Fitting an antibody to a DUF3221 domain

The binding site on this DUF3221 domain-containing protein from Bacillaceae poses a mixed chemical problem. Its strands expose glutamates beside leucines and a tryptophan, while a nearby loop presents an arginine and a tyrosine. A binder must cover the nonpolar groups without stranding charges away from water.

Target sequence: MKKYLIFSFILFFLLPTGCSVKGEYDIKGTVMEVESSSILVEDEKLGLIWLSLPDGTDGRDFEKGQSVTVWTDGKVRESYPLQGTALNIEIIK

Starting antibody Fv: VH: EVQLVQSGAEVKKPGESLKISCKGSGYTSTYNLIGWVRQMPGKGLEWMGIIDINSDLKRYSPSFQGQVTISADKSITTAYLQWSSLKASDTAMYYCARLYFGPDDTTIHWGQGTLVTVSS VL: DIVMTQTPLSSPVTLGQPASISCRSSQSLDDPNGGSDLYWLQQRPGQPPRLLIYEASNRASGVPDRFSGSGAGTDFTLKISRVEAEDVGVYYCMQNLKDPITFGGGTKVEIK

Structure prediction before any mutation:
Amino acid sequence: MKKYLIFSFILFFLLPTGCSVKGEYDIKGTVMEVESSSILVEDEKLGLIWLSLPDGTDGRDFEKGQSVTVWTDGKVRESYPLQGTALNIEIIK
Amino acid sequence: EVQLVQSGAEVKKPGESLKISCKGSGYTSTYNLIGWVRQMPGKGLEWMGIIDINSDLKRYSPSFQGQVTISADKSITTAYLQWSSLKASDTAMYYCARLYFGPDDTTIHWGQGTLVTVSS
Amino acid sequence: DIVMTQTPLSSPVTLGQPASISCRSSQSLDDPNGGSDLYWLQQRPGQPPRLLIYEASNRASGVPDRFSGSGAGTDFTLKISRVEAEDVGVYYCMQNLKDPITFGGGTKVEIK
Repeated sequence: MKKYLIFSFILFFLLPTGCSVKGEYDIKGTVMEVESSSILVEDEKLGLIWLSLPDGTDGRDFEKGQSVTVWTDGKVRESYPLQGTALNIEIIK
Repeated sequence: EVQLVQSGAEVKKPGESLKISCKGSGYTSTYNLIGWVRQMPGKGLEWMGIIDINSDLKRYSPSFQGQVTISADKSITTAYLQWSSLKASDTAMYYCARLYFGPDDTTIHWGQGTLVTVSS
Repeated sequence: DIVMTQTPLSSPVTLGQPASISCRSSQSLDDPNGGSDLYWLQQRPGQPPRLLIYEASNRASGVPDRFSGSGAGTDFTLKISRVEAEDVGVYYCMQNLKDPITFGGGTKVEIK
């Protein structure tokens, strides 16, 4: 068993509720589409996933072709594309 | 304009292999989800599976897992549906579809269909 | 898999009269983000399918306003307010809430 799983499990229980969780990202990929309330990201393992954006985030502030890391609530609906909820998104230069 | 052009009709014997194609054009590189649908003579539509041409990730309907192979060639924007050994029950019309399921809209563009006839 | 059940199997209709097609799913198609992941397709004789309605009630581009979709949860309806000759064909409901995509068995609309 890898050390990372143990650390992630312990860290997750210690973080306060109602704040963005900052740990290992759940998704890393390229922005493929932008909408006002969501972005489409292509992850190497998951493929395409629509991510609902947190309040106060406008998807039009992102651009197609940007690389991003995304923290999610861990829930993924297995439609085509996948669907999930972003808690935090960071642009990678 | 989005267009999907499928390979021509096929007449085969049981046990033969077959690979049919679906070539796309006219859409951006935003995403390229290609689904395959079977329609047996006089019957309804059956979902077979889907491929993301860009990532080569694919998912099969359980009824078709292990029965067919879905693949793609990203360099020519083409998806494929393939049988290693055809059966008479594979006689059907096969459609490809480019699928866009957005948060605010949906579009689906269909190929013209490929009729596959398998008879002894 | 989500099972989609359509009724009737066949709907002969006099030109200019309404048609109504029912689709029931084995589980709710309500999207957690709102709406329903229910779609209606039309297949005219000898043609590929065509998207008519997405997310239960939205007409796809180029679809006449005589087509309307309604419903939520497990019960959905496609209505054609005044059937025209070009509306002959088979209509399918489809869901994309959960992999795999599944279709209803189809409803044939005919002019009589």

All structures and effects on binding described here are computed, not measured. Antibody residues are labelled HC (heavy chain) or LC (light chain) and numbered sequentially along each chain; residues without these labels belong to the target. Each variant is made from the parent, the best design so far, and only improvements are carried forward.

The first variant combines HC F101M and HC G102F in CDR-H3. The phenylalanine rests against target Y80 and hydrogen-bonds to W50 through its backbone, while the glycine grazes W50. Given these changes, the variant is expected to fall short of the parent in binding. HC F102 reaches E33 and W50, but the methionine keeps only glancing contacts, and HC P103 leaves E35. The added ring apparently cannot make up for these losses.

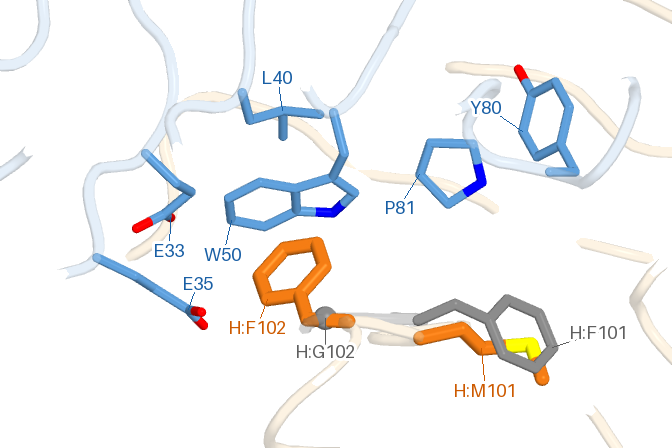
HC F101M and HC G102F near target E33, W50 and Y80, with old side chains gray, new ones orange and target residues blue. Only one of the repeated predictions is pictured each time, with dashes for its possible hydrogen bonds; the description keeps to bonds found in a majority of the models.

HC T30V and LC D31Y alter a CDR-H1 threonine that brushes M32 and a CDR-L1 aspartate that forms a salt bridge with R77. Set against the parent, the pair is predicted to bind worse. The valine meets E33 and the tyrosine lies against R77, but R77 loses its salt bridges to HC D31's light-chain neighbour LC D37 and to LC D31 itself. Lost charge pairing is the likely cost.

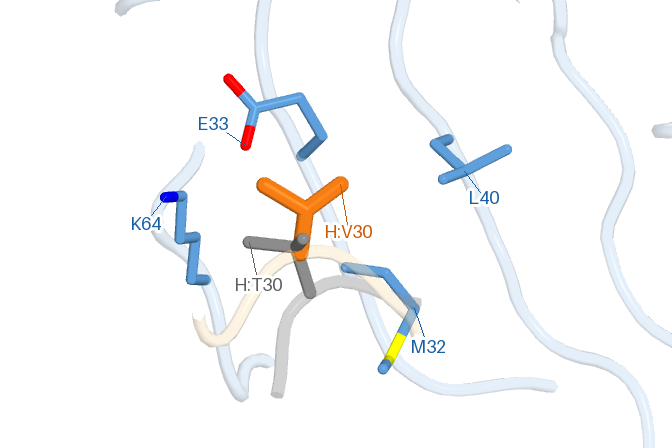
HC T30V with target M32, E33, L40 and K64.

HC L33T replaces a CDR-H1 leucine that contacts L48 and P81. This change has a neutral influence on predicted binding. The threonine instead touches Y80 and hydrogen-bonds to it, which may offset the nonpolar contact given up.

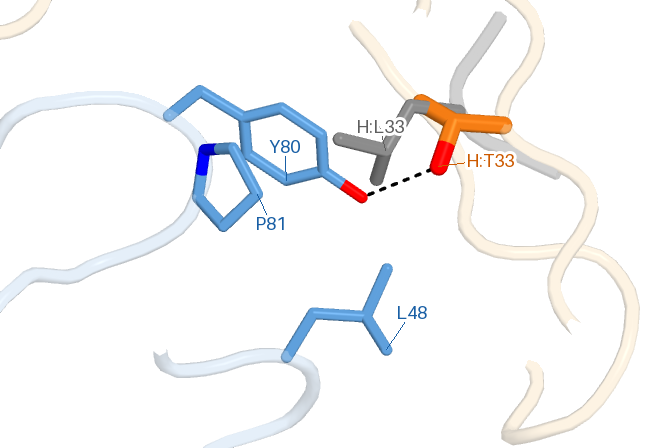
HC L33T with target L48, Y80 and P81.

HC T30I and HC F101A change the threonine near M32 and the phenylalanine that engages W50 and Y80. This form of the antibody is predicted to grip the target far less tightly. No reliable bound arrangement emerges, so new contacts cannot be described. Removing the ring from Y80 is a plausible cause, although the variant does not separate the changes.

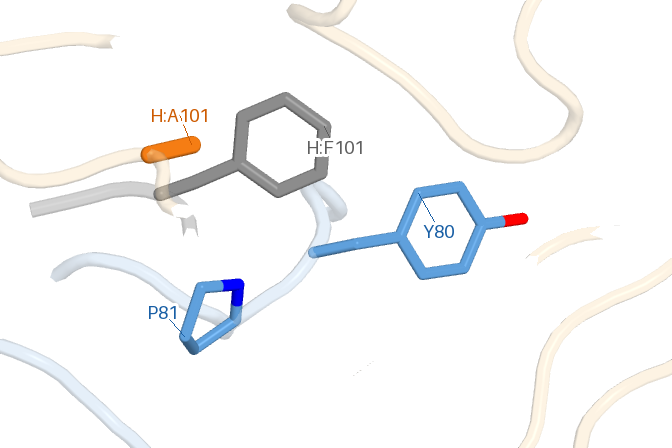
HC F101A with target Y80 and P81.

HC D104S replaces a CDR-H3 aspartate that sits near E35, another negative charge. Relative to the parent, it strengthens the modelled association, and the variant becomes the new parent. The serine hydrogen-bonds to E35. A small neutral hydroxyl probably suits this spot because it turns a repulsion between carboxylates into an attraction.

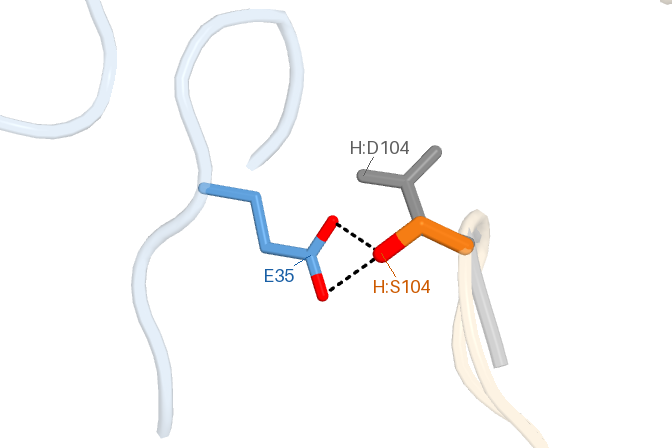
HC D104S with target E35.

HC L33V and LC N33L alter the leucine beside L48 and P81 and a CDR-L1 asparagine that skims S52 and Q83. The computed outcome is roughly flat for binding. The valine contacts Y80, and the new leucine only grazes R77. LC P32 gains contact with R77 while LC L97 loses its backbone hydrogen bond there, so gains and losses may cancel.

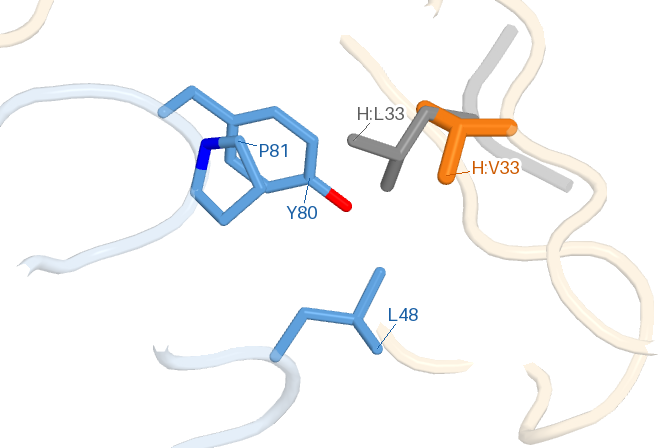
HC L33V with target L48, Y80 and P81.

LC D99Y and LC I101R both fall in CDR-L3. Both original residues lie against Y80, and the aspartate also hydrogen-bonds to it and pairs backbone to backbone with E78. With these changes, the variant is expected to bind far more weakly than the parent. The E78 bond survives and the arginine bonds to the Y80 backbone, but neither new side chain covers Y80. HC R59 and LC N96 also lose their bonds to this loop, suggesting that the larger residues disturb a close fit.

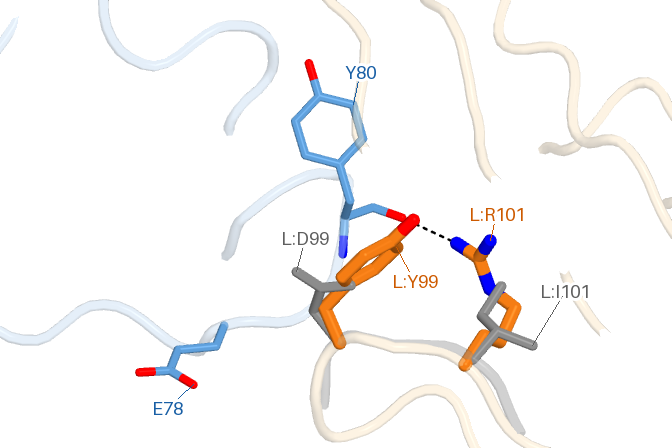
LC D99Y and LC I101R with target E78 and Y80.

HC L57N and HC S104D replace a CDR-H2 leucine lying loosely along target residues 43 to 47 and the serine bonded to E35. Compared with the parent, predicted binding is worse. The asparagine remains peripheral, while the aspartate again puts negative charge beside E35. That reverses the earlier gain and probably explains the decline.

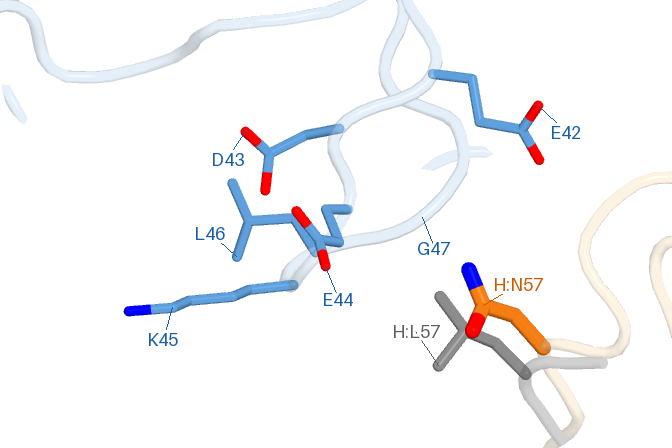
HC L57N with target residues E42 through G47.

HC Y31F removes the hydroxyl from a CDR-H1 tyrosine resting on L40 and L48. The change neither favors nor disfavors modelled binding appreciably. Phenylalanine stays on both leucines and also meets M32 and E33, suggesting that the ring does the useful work.

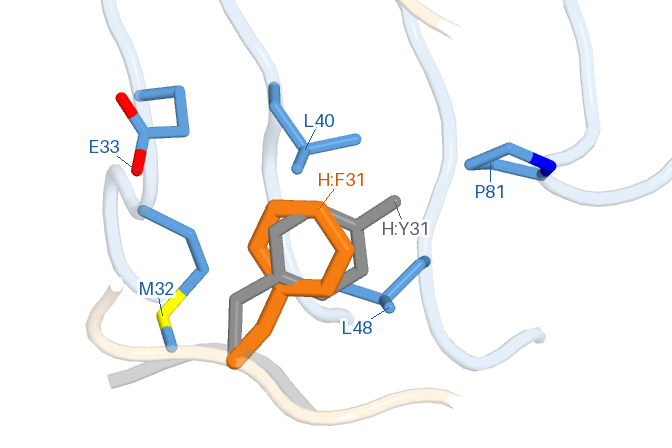
HC Y31F with target M32, E33, L40 and L48.

HC T30N replaces the threonine that just reaches M32. The asparagine form is expected to hold the target about as tightly as the parent does. It makes only faint contact with M32, E33 and K64, as befits a position on the rim.

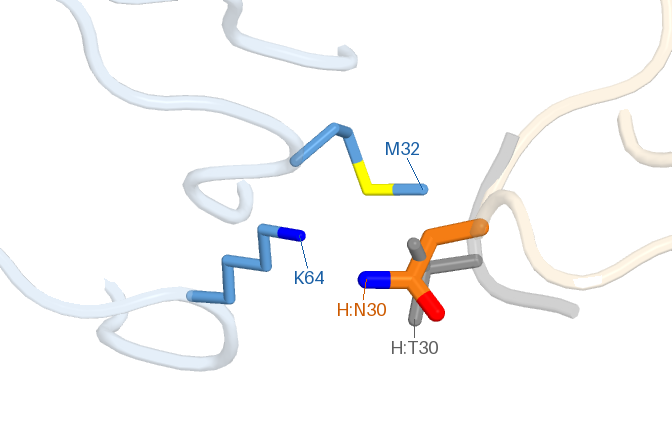
HC T30N with target M32 and K64.

HC S55L and LC L97Y alter a CDR-H2 serine hydrogen-bonded to E42 and a CDR-L3 leucine that touches R77 and bonds to it through the backbone. Together they greatly strengthen the predicted association, and both pass into the new parent. HC L55 lies against E42 and E44, and LC Y97 keeps both kinds of contact with R77. The leucine may cover the glutamates' methylene groups, and an aromatic ring can interact favorably with arginine's flat, positive end. Neither change can be credited alone.

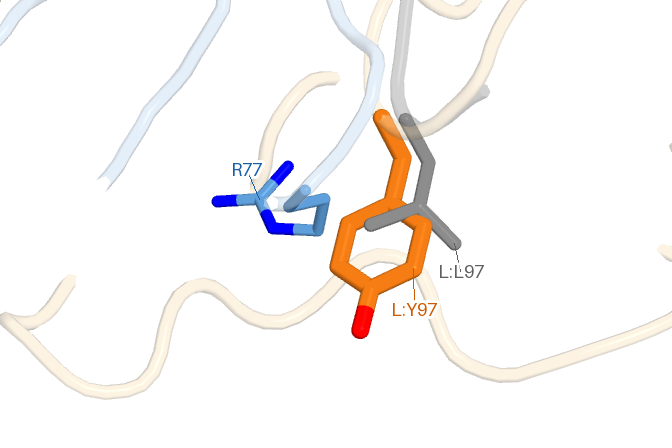
LC L97Y with target R77.

LC D99R reverses the charge of the aspartate that contacts Y80 and E78, bonding to the E78 backbone despite their like charges. The computed outcome is strongly negative for binding. The complex cannot be modelled with confidence, so no contacts explain the result. Arginine may be too large here, and a nearby like charge is evidently no guarantee that reversal will help.

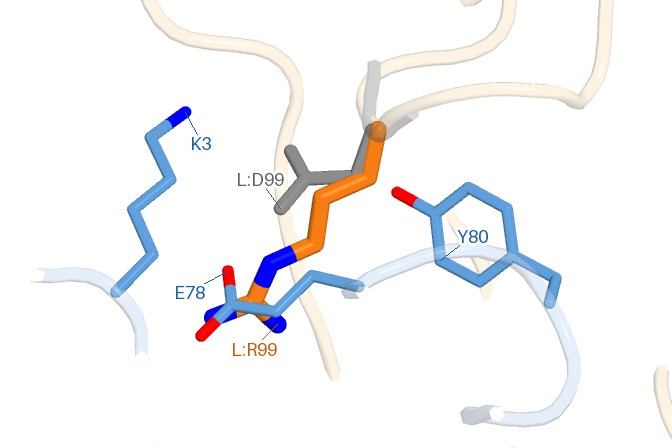
LC D99R laid onto the parent's pose, with target K3, E78 and Y80.

HC D52E and HC G102Y enlarge a CDR-H2 aspartate near E42 and the glycine beside W50. Given both, the variant is expected to fall far short of the parent. The glutamate reaches L48 but remains near the charge of E42, and the tyrosine meets E33 and W50. These contacts do not explain so large a loss, though the loop may need glycine's backbone freedom.

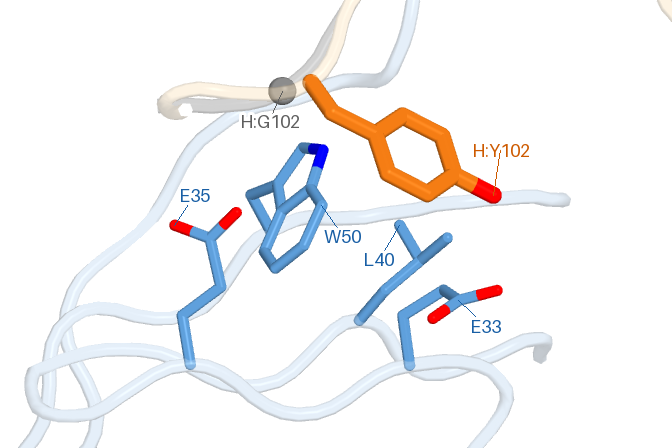
HC G102Y with target E33, E35, L40 and W50.

LC Y97W enlarges the aromatic residue lying against R77. Variant and parent come out about equivalent in predicted binding. Tryptophan preserves the contact and the backbone hydrogen bond, so either ring seems to serve.

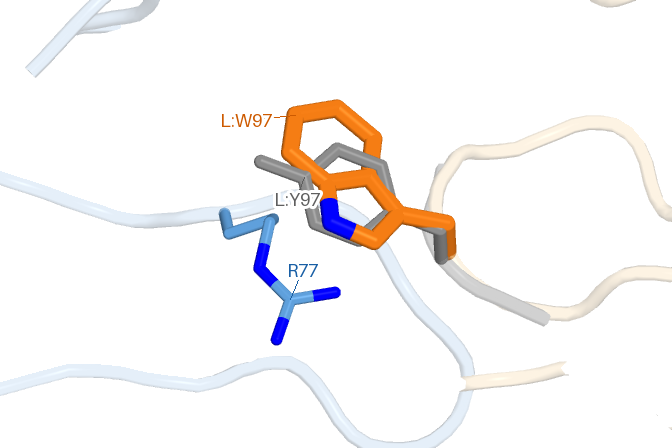
LC Y97W with target R77.

HC Y100K replaces a CDR-H3 tyrosine that leans on E33 and W50. Its influence on computed binding is about neutral. Lysine gives up those contacts and forms a salt bridge with E33, apparently an even trade, perhaps because an ion pair must compete with water.

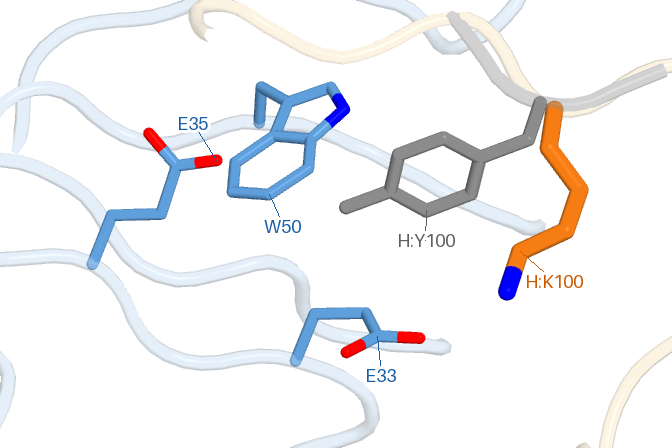
HC Y100K with target E33, E35 and W50.

LC N96V and LC D99H change two neighbours of Y80: an asparagine bonded to its backbone and the aspartate bonded to the E78 backbone. This form is predicted to grip the target much less tightly. Histidine keeps the E78 bond but leaves Y80, and the valine side chain cannot hydrogen-bond. HC F101 and HC P103 also lose their hold on W50, suggesting that the disturbance spreads across the interface.

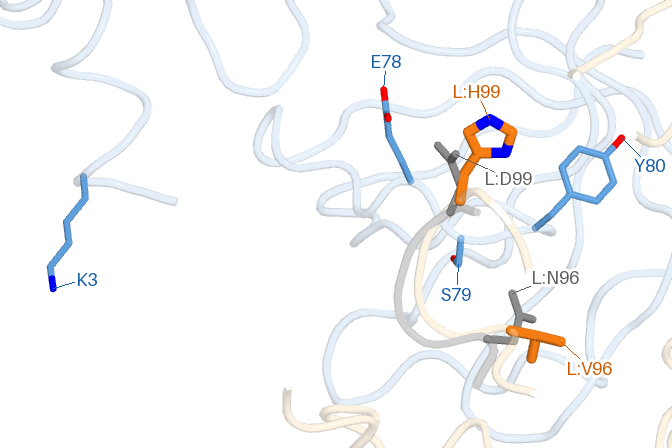
LC N96V and LC D99H with target E78, S79 and Y80.

HC P103L replaces the CDR-H3 proline that sits against E35 and W50. Relative to the parent, it weakens the modelled association. Leucine touches the same residues, but HC S104 loses its hydrogen bond to E35. Proline's rigid backbone probably helps position that serine.

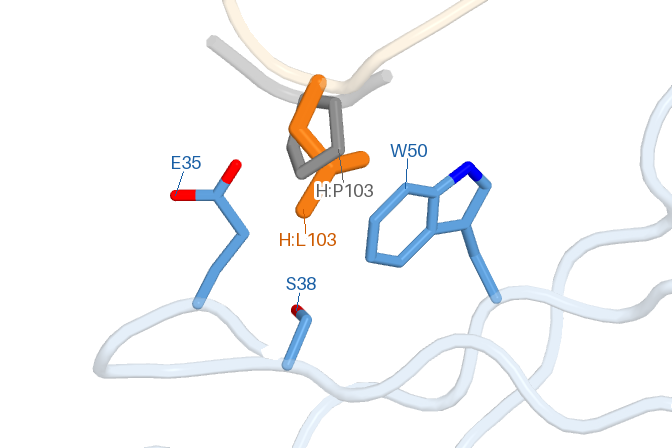
HC P103L with target E35, S38 and W50.

HC Y100F and LC I101R alter the tyrosine on E33 and W50 and the isoleucine on Y80. The computed result is negative for binding. Phenylalanine retains only E33. The arginine again bonds to the Y80 backbone, while HC F101, LC N96 and LC D99 lose their close packing with Y80. Both variants containing this arginine fare poorly, which suggests crowding, though neither tests it alone.

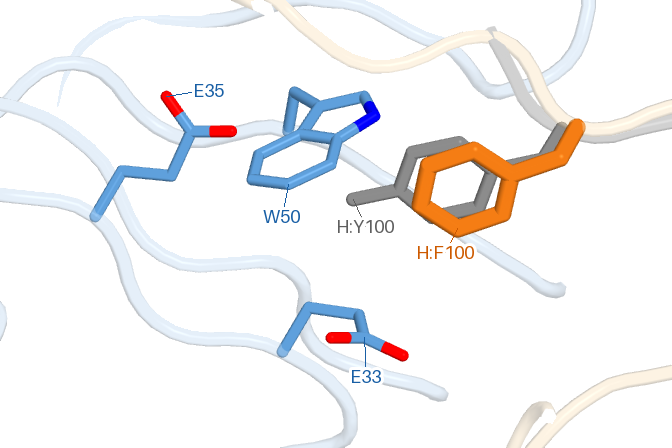
HC Y100F with target E33, E35 and W50.

The best design carries HC S55L, HC D104S and LC L97Y. It is predicted to bind far better than the starting antibody, and its interface is modelled with confidence.

Final sequence: VH: EVQLVQSGAEVKKPGESLKISCKGSGYTSTYNLIGWVRQMPGKGLEWMGIIDINLDLKRYSPSFQGQVTISADKSITTAYLQWSSLKASDTAMYYCARLYFGPSDTTIHWGQGTLVTVSS VL: DIVMTQTPLSSPVTLGQPASISCRSSQSLDDPNGGSDLYWLQQRPGQPPRLLIYEASNRASGVPDRFSGSGAGTDFTLKISRVEAEDVGVYYCMQNYKDPITFGGGTKVEIK

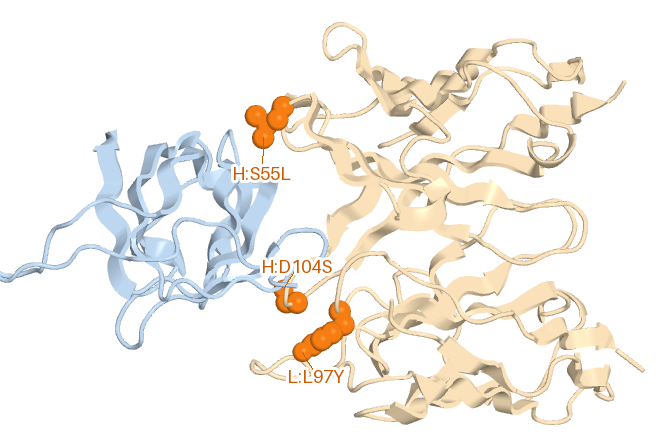
The final complex, with the target pale blue, the antibody pale orange and side chains that differ from the start as orange spheres.

The predictions favor a binder that fits closely around the target loop from R77 to Y80. Target Y80 is best served by an aromatic ring at HC F101, nonpolar side chains at HC I50 and LC I101, and compact polar ones at LC N96 and LC D99. Target R77 suits the negative charges of LC D31 and LC D37, with tyrosine or tryptophan at LC 97.

Along the strands, they favor a ring at HC 31 over L40 and L48, and glycine, proline and serine at HC 102 to 104, presenting a hydroxyl to E35. Leucine at HC 55 is favored in company with the ring at LC 97. HC 30, HC 33 and HC 100 tolerate some variation. The predictions argue against an acid at HC 104, large rings at HC 102, loss of the charge pairing with R77, and bulky or positive replacements at LC 99 and LC 101, although several of these cautions rest on paired changes.